# Nanobody variants on the helix and strand face of a cytidine deaminase

The binder covers a mixed surface of its target, a cytidine deaminase from Bacillota. One side is helical: I7, I11 and L14 offer greasy side chains, flanked by the acidic E4, E12 and E15. Beside it runs the stretch from H108 to I114, which includes the positively charged R111 and K113. The acidic D82 and the basic R25 lie in nearby loops. Cytidine deaminases convert cytidine to uridine.

Every structure and every outcome here is computed, taken from a model's own judgement of the interface; nothing has been measured.

Target sequence: MNKELLIQKSIEALELSYSPYSHFRVGAAILLKDGNIIQGANIENASYGLTMCAERNTVFRTILSGYKTEDMVALALCADADEVPYPCGACRQVLSELFPLDAPIYVHNTRGKILETTVKELLPYIFNKENMD

The binder is a nanobody, numbered sequentially along the chain shown.

Starting nanobody sequence: QVQLVETGGGLVQAGGSLRLSCATSGFIFKYYPMGWYRQAPGKERELVASIDVDGDTKYADSVKGRFTISRDNAKNTISLEMNSLKPDDTAVYYCNIFYEYLEGFNNWGQGTQVTVSS

The two are predicted to dock like this:
């Protein structure tokens, strides 16, 4: 798996962000089994309840491009901030349905921090009840 | 394609100074934390200094107070000013993208040789 290219693509995706209200940009990239990488970014709205996080619109874009969950290899998320961008609860729920549970999710920033996690780690209670029974 | 070109190395007497430069291309430089690394003969490549996008710097204990890393986003370059050089600083010096727990991106340049004579 080309982790370095995936990280690079999530950084480039910061340019796709529409974040005039918070100035908090997040870029995302999903690596697919065929080697393709689909990018996305956060899209804010003045009504914050309508804001779309980077990982959500990227996984939606991937599905709408004709890929299935099993085609997704890894996800990278980049914030232009001091902290790494863990998905929020709503986005964890979306990923639990559309993204492979054990595939790596790299959360990193422009300050040199990078961590690896999975949907299973982010939502252990829900997956223990729904996916392990 | 990521490219990294190191220059400024040479032979210098102990106590002397050198300034290394790294020209970069193939990525949006302003978004990347960067580092200088060195590799002495028979040793692993090690991080010497890093600088993030805000200009915040970190240094290996062996070079603190003697080396200064800087970046120029307009020229897409980083530099390493090396003062009070010691024979133990003799190595090939490389620049690269820096992340914790990574050995740098796999786009290493040729590096620049620094040799410090006693």
């Amino acid at each position: 798996m080309n982790k370095e290219l995936l990280i690079q693509k999530s950084i480039e995706a910061l340019e796709l962000s529409y974040s005039p209200y918070s100035h908090f940009r997040v870029g995302a990239a999903i690596l697919l089994k065929d080697g393709n990488i689909i990018q996305g970014a956060n899209i804010e709205n003045a009504s914050y309840g309508l804001t779309m996080c980077a990982e959500r619109n990227t996984v939606f874009r991937t599905i709408l491009s004709g890929y299935k969950t099993e085609d997704m290899v890894a996800l990278a998320l980049c914030a232009d901030a001091d902290e790494v961008p863990y998905p929020c609860g709503a986005c964890r729920q979306v990923l639990s349905e559309l993204f492979p549970l054990d595939a790596p999710i790299y959360v990193h920033n422009t300050r040199g921090k990078i961590l690896e996690t999975t949907v299973k780690e982010l939502l252990p209670y829900i997956f223990n009840k729904e996916n392990m029974d | 394609q990521v490219q990294l070109v190191e220059t400024g190395g040479g032979l210098v007497q102990a106590g002397g100074s050198l300034r290394l430069s790294c020209a970069t291309s193939g990525f949006i430089f302003k978004y990347y934390p960067m580092g200088w690394y060195r590799q002495a003969p028979g040793k692993e490549r090690e991080l010497v200094a890093s600088i993030d996008v805000d200009g915040d710097t970190k240094y290996a204990d062996s070079v603190k107070g003697r080396f200064t890393i800087s970046r120029d986003n307009a020229k897409n370059t980083i530099s390493l000013e090396m003062n009070s050089l010691k024979p133990d600083d003799t190595a090939v010096y490389y620049c690269n993208i820096f992340y914790e727990y990574l050995e740098g991106f796999n786009n290493w340049g040729q590096g620049t040789q620094v040799t410090v004579s006693s």

In the starting model, the first binding loop (CDR1) lies over the helices and reaches T110, R111 and G112 of the target. CDR2 sits by target R111, and CDR3 spans from target E4 and I7 to the strand residues H108, K113 and I114. Each variant below is compared with the reference, the best design so far.

## I28Y/D54E

This variant joins a CDR1 mutation, I28Y, to a CDR2 mutation, D54E. It is predicted to bind far worse, so the starting design remains the reference. There, I28 packs against target E12, while D54 forms a salt bridge with target R111 despite lying near the like-charged D82. The model gives neither new side chain a reliable placement. Glutamate keeps the negative charge but is longer; the contacts cannot show which mutation does the harm.

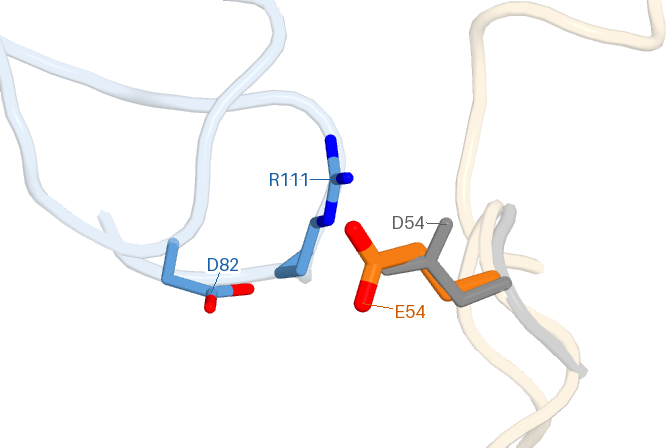
D54E in close-up, laid onto the earlier design's pose, with the old side chain gray, the new one orange, and target residues D82 and R111 blue. In every panel, a dashed line is a polar contact in that particular model; the discussion ignores those that don't recur across predictions.

## P33A

Position 33, in CDR1, faces target T110, R111 and G112, and here its proline becomes alanine. The variant is predicted to bind far more tightly and becomes the new reference. P33 packs against all three target residues, whereas A33 only grazes them. Lost contact cannot explain a gain; a plausible inference is that the smaller side chain relieves crowding.

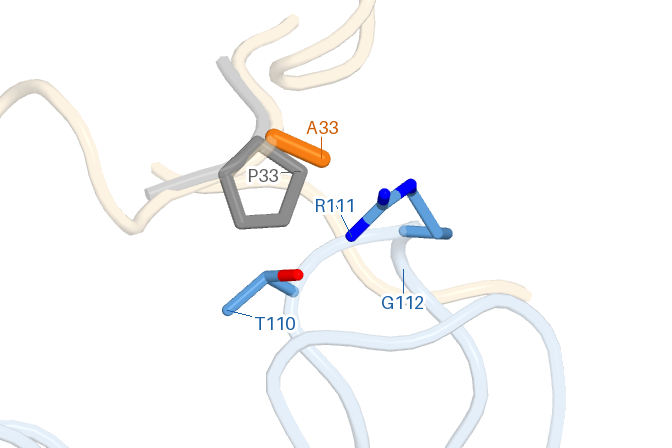
P33A in close-up, with target residues T110, R111 and G112.

## F105W

The mutation F105W exchanges one large aromatic side chain in CDR3 for another. It is predicted to be tolerated, with essentially no change, and the reference keeps F105. Both side chains pack against target E4 and I7, and in the variant A33 also settles against target R111. The shared aromatic, largely nonpolar character probably accounts for the similar result.

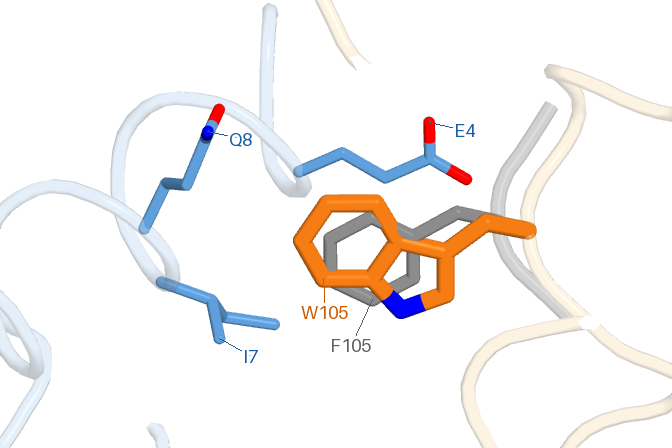
F105W in close-up, with target residues E4, I7 and Q8.

## Y32M/F105D

Two mutations act together here: Y32M in CDR1 and F105D in CDR3. The modelled interface deteriorates severely, and the variant is set aside. In the reference, Y32 packs against target I11 and F105 against target E4 and I7. Neither replacement finds a dependable position. Aspartate brings negative charge close to the acidic E4, a likely liability, but the pair does not reveal how much Y32M contributes.

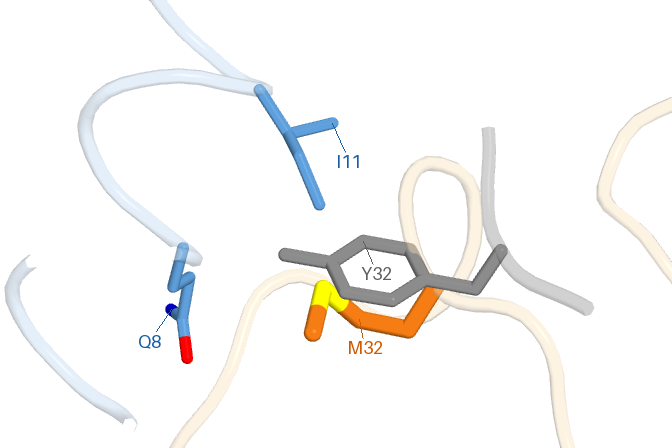
Y32M in close-up, with target residues Q8 and I11.

## G26Q

G26Q places a long polar side chain at a CDR1 position that has none. It is predicted to be strongly damaging, and G26 stays in the reference. The glycine lies at the edge of the interface, just brushing target Q8; Q26 just brushes target E12 instead, and the whole pose shifts.

The shift brings F27 against target Q8, I28 against target E15, and K30 into a salt bridge with target E15. It also costs Y31 its hydrogen bond and packing with target R25, and D52 its packing against target R111. The added bulk may be what displaces the loop, with the new contacts failing to compensate.

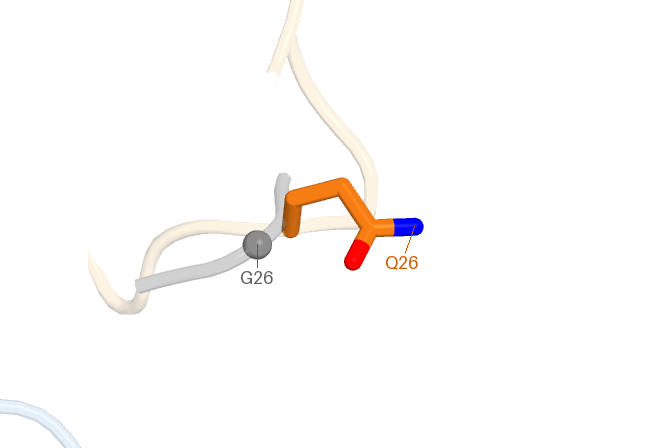
G26Q in close-up, with the old binder laid onto the new pose and no target residue close enough to be drawn.

## N106T

At the end of CDR3, N106T replaces one polar side chain with another. The prediction is essentially unchanged, so the reference retains N106. The asparagine's backbone hydrogen-bonds to target E4. T106 also hydrogen-bonds to E4 and packs against it. Keeping a polar link to this acidic residue may be why the substitution is tolerated.

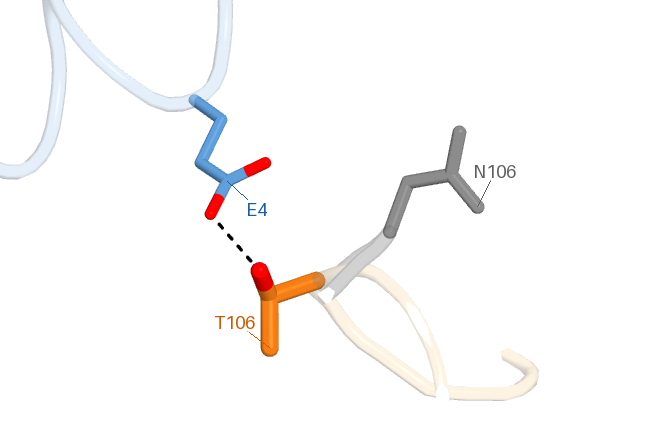
N106T in close-up, with target residue E4.

## D54W

D54W puts a large, neutral aromatic ring in CDR2 where an acid stood. The variant is predicted to bind far more weakly, and D54 is kept. In the reference, D54 packs against target R111 and forms a salt bridge with it, close to target D82. W54 packs against A81, D82 and R111 of the target but cannot supply the lost charge.

D52 and D56 of the binder take up salt bridges with R111, while V53 loses its packing there. Removing the charge at position 54 is a reasonable suspect, though the replacement salt bridges leave the size of the loss only partly explained.

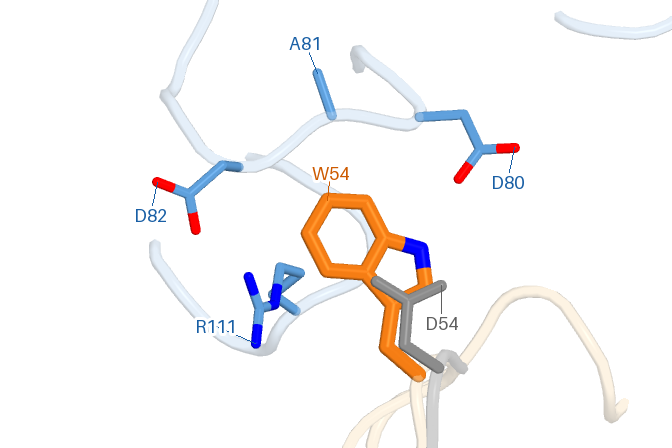
D54W in close-up, with target residues D80, A81, D82 and R111.

## Y32W/N106S

Here Y32W enlarges an aromatic side chain in CDR1, and N106S shortens a polar one in CDR3. Together they are predicted to be badly damaging, and neither enters the reference. Y32 packs against target I11 alone; W32 spreads over I7, Q8 and I11. S106 keeps the backbone hydrogen bond to target E4 and adds one from its side chain.

A33 also gains packing against target R111, while I28 loses its contact with target E12. That small loss hardly accounts for so poor a result, and the variant does not separate the two mutations.

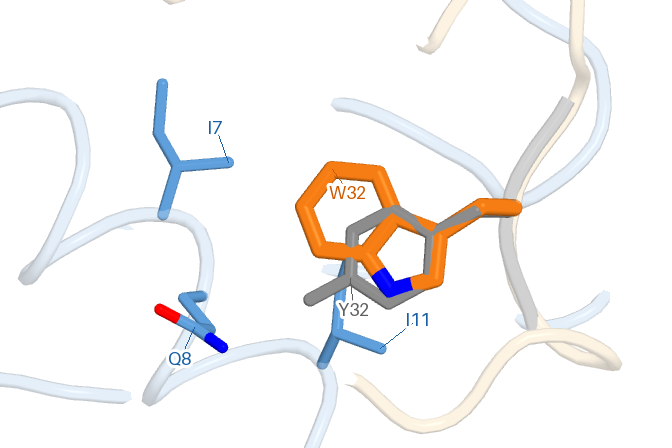
Y32W in close-up, with target residues I7, Q8 and I11.

## F105N

F105N replaces the CDR3 phenylalanine with a small polar side chain. It is predicted to bind far worse, so F105 remains in the reference. The aromatic ring packs against target E4 and I7; the asparagine has no reliable placement in the model. The likely problem is the loss of a large nonpolar surface beside I7.

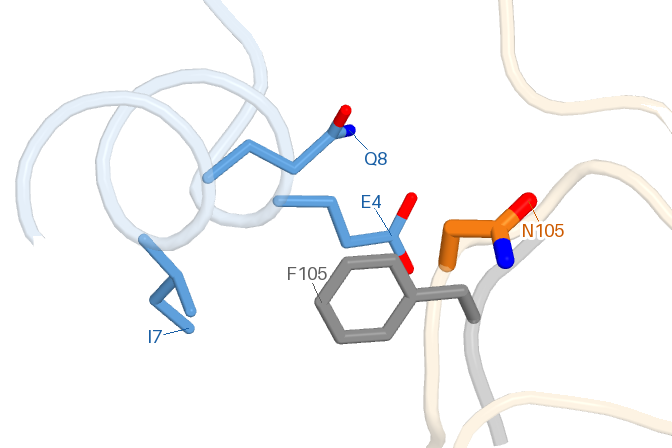
F105N in close-up, laid onto the earlier design's pose, with target residues E4, I7 and Q8.

## F105L

With F105L, the side chain at position 105 stays nonpolar but loses its aromatic ring. The modelled interface again deteriorates sharply, and the reference is unchanged. F105's packing against target E4 and I7 is not replaced by any trustworthy leucine contact. Greasiness alone therefore seems insufficient here, and the broader aromatic ring probably matters.

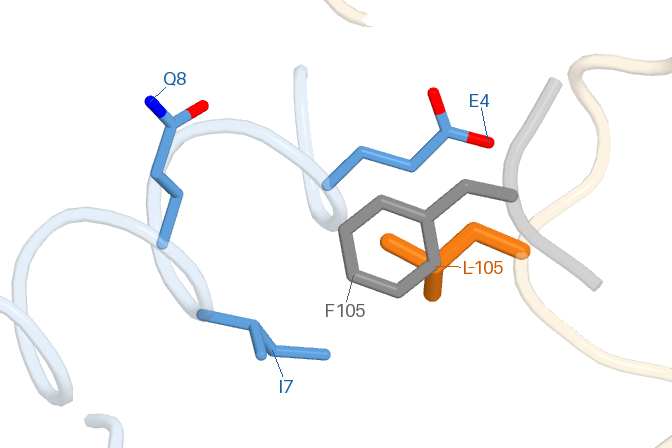
F105L in close-up, with target residues E4, I7 and Q8.

## Y31M

Y31M removes a CDR1 tyrosine that is both aromatic and able to hydrogen-bond. The variant is predicted to bind more weakly, a plain loss, and Y31 stays. The tyrosine packs against I11, L14, E15, R25 and T110 of the target and hydrogen-bonds to E15 and R25. M31 keeps only the packing against I11. Methionine is nonpolar and cannot replace those hydrogen bonds, which probably contributes to the loss.

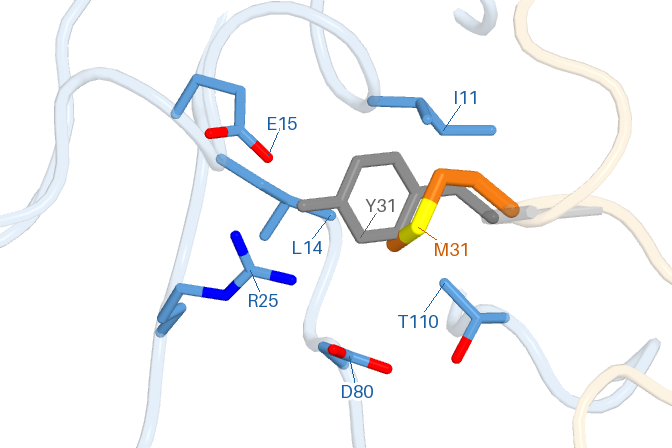
Y31M in close-up, with target residues I11, L14, E15, R25, D80 and T110.

## Y31N

The same tyrosine becomes a short polar side chain in Y31N. This is predicted to be severely damaging, and the reference again keeps Y31. The wide packing and the paired hydrogen bonds to target E15 and R25 have no confident counterpart, because N31 is not reliably placed. Polarity without the aromatic bulk appears inadequate at this position.

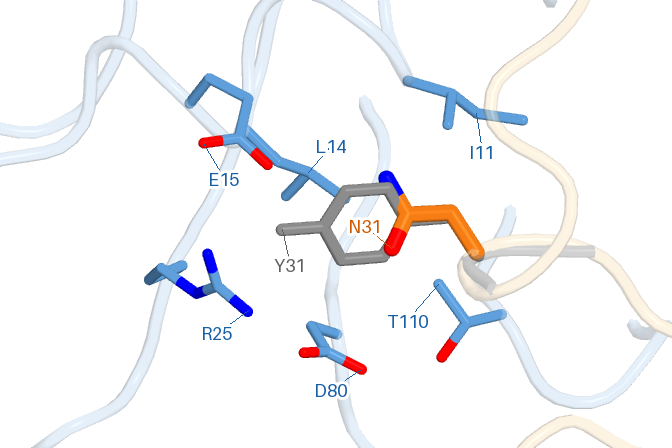
Y31N in close-up, laid onto the earlier design's pose, with target residues I11, L14, E15, R25, D80 and T110.

## V53P/N106S

This variant pairs V53P in CDR2 with N106S in CDR3. It is predicted to bind better, and both mutations pass into the reference. V53 packs against target T110 and R111; P53 keeps only T110. At the other end of the interface, S106 retains the backbone hydrogen bond to target E4 and adds a side-chain one. That extra bond may help, but the benefit cannot be assigned to either mutation alone.

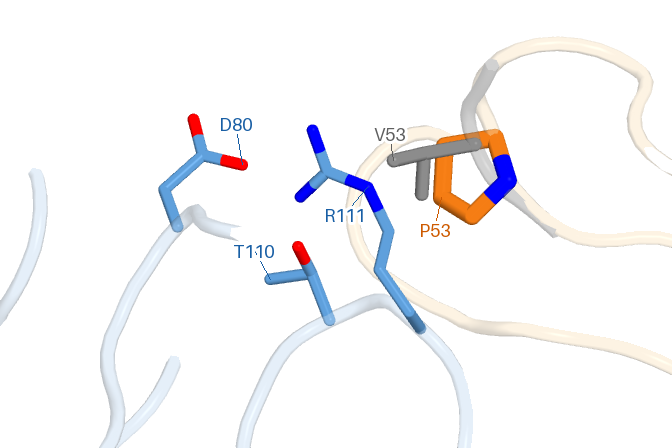
V53P in close-up, with target residues D80, T110 and R111.

## F105Y

F105Y preserves the aromatic ring at position 105 and adds a hydroxyl group. The variant is predicted to bind far more weakly, so F105 stays in the reference. The phenylalanine packs against target E4 and I7, while the tyrosine has no dependable pose. The added polar group may be poorly suited to this spot, although without a reliable pose the contacts cannot confirm it.

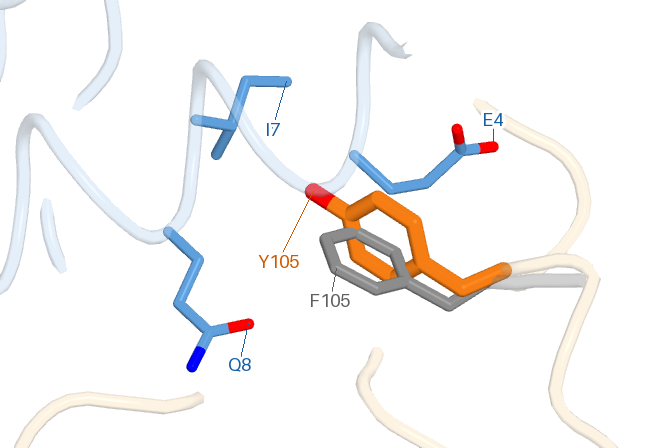
F105Y in close-up, with target residues E4, I7 and Q8.

## Y101E

Y101E introduces a negative charge in the middle of CDR3. It is predicted to be advantageous, and the mutation joins the reference. Y101 makes no steady contact with the target. E101 packs against target K113 and I114, forms a salt bridge with K113, and hydrogen-bonds through its side chain to the backbone of I114. Opposite charges meeting at K113 offer a natural explanation for the gain.

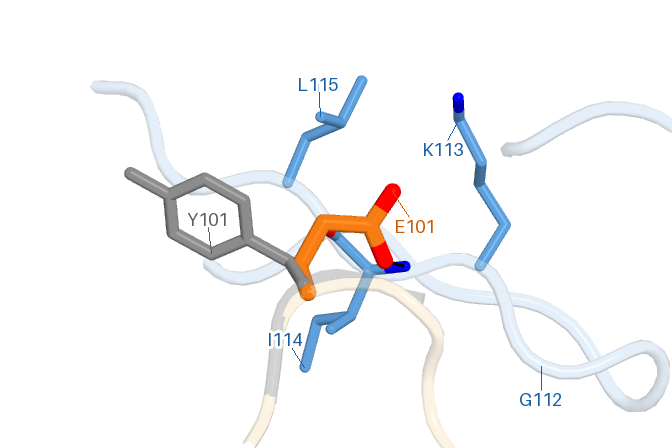
Y101E in close-up, with target residues G112, K113, I114 and L115.

## The best design

The overall best design is the Y101E variant, which carries P33A/V53P/N106S/Y101E relative to the start. It is predicted to bind far more tightly than the starting nanobody, through a confidently modelled interface.

Best nanobody sequence: QVQLVETGGGLVQAGGSLRLSCATSGFIFKYYAMGWYRQAPGKERELVASIDPDGDTKYADSVKGRFTISRDNAKNTISLEMNSLKPDDTAVYYCNIFYEELEGFSNWGQGTQVTVSS

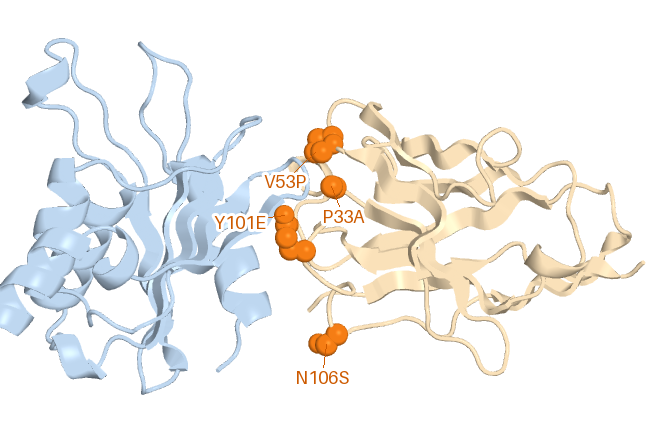
The whole final complex, with the target pale blue, the binder pale orange, and the side chains that differ from the start shown as orange spheres.

## What this target wants from a binder

The predictions favor a nanobody that grips both the helical side and the neighboring strand. Over the helices, position 31 favors tyrosine, which combines broad packing with hydrogen bonds to target E15 and R25; methionine and asparagine both fall short. Position 105 favors phenylalanine or tryptophan against target E4 and I7. Asparagine, leucine and tyrosine are each predicted to be damaging there, and aspartate fares badly alongside Y32M.

Near target R111, the predictions favor an acid at position 54. Tryptophan is unfavorable, and glutamate remains unresolved because it was modelled only with I28Y. Small alanine is preferred to proline at position 33. Further along the strand, glutamate at position 101 suits the positive charge of target K113.

Position 106 accepts asparagine or threonine near target E4. Serine appears in one favorable pair and one unfavorable pair, so its own effect is unsettled, as is that of proline at position 53. Tyrosine at position 32 is the safer choice, although both of its replacements were modelled alongside other mutations. Glycine is favored at position 26, where a long side chain shifts the pose. More contact is not always better: P33A improves the prediction while touching less, and D54W worsens it despite touching more residues.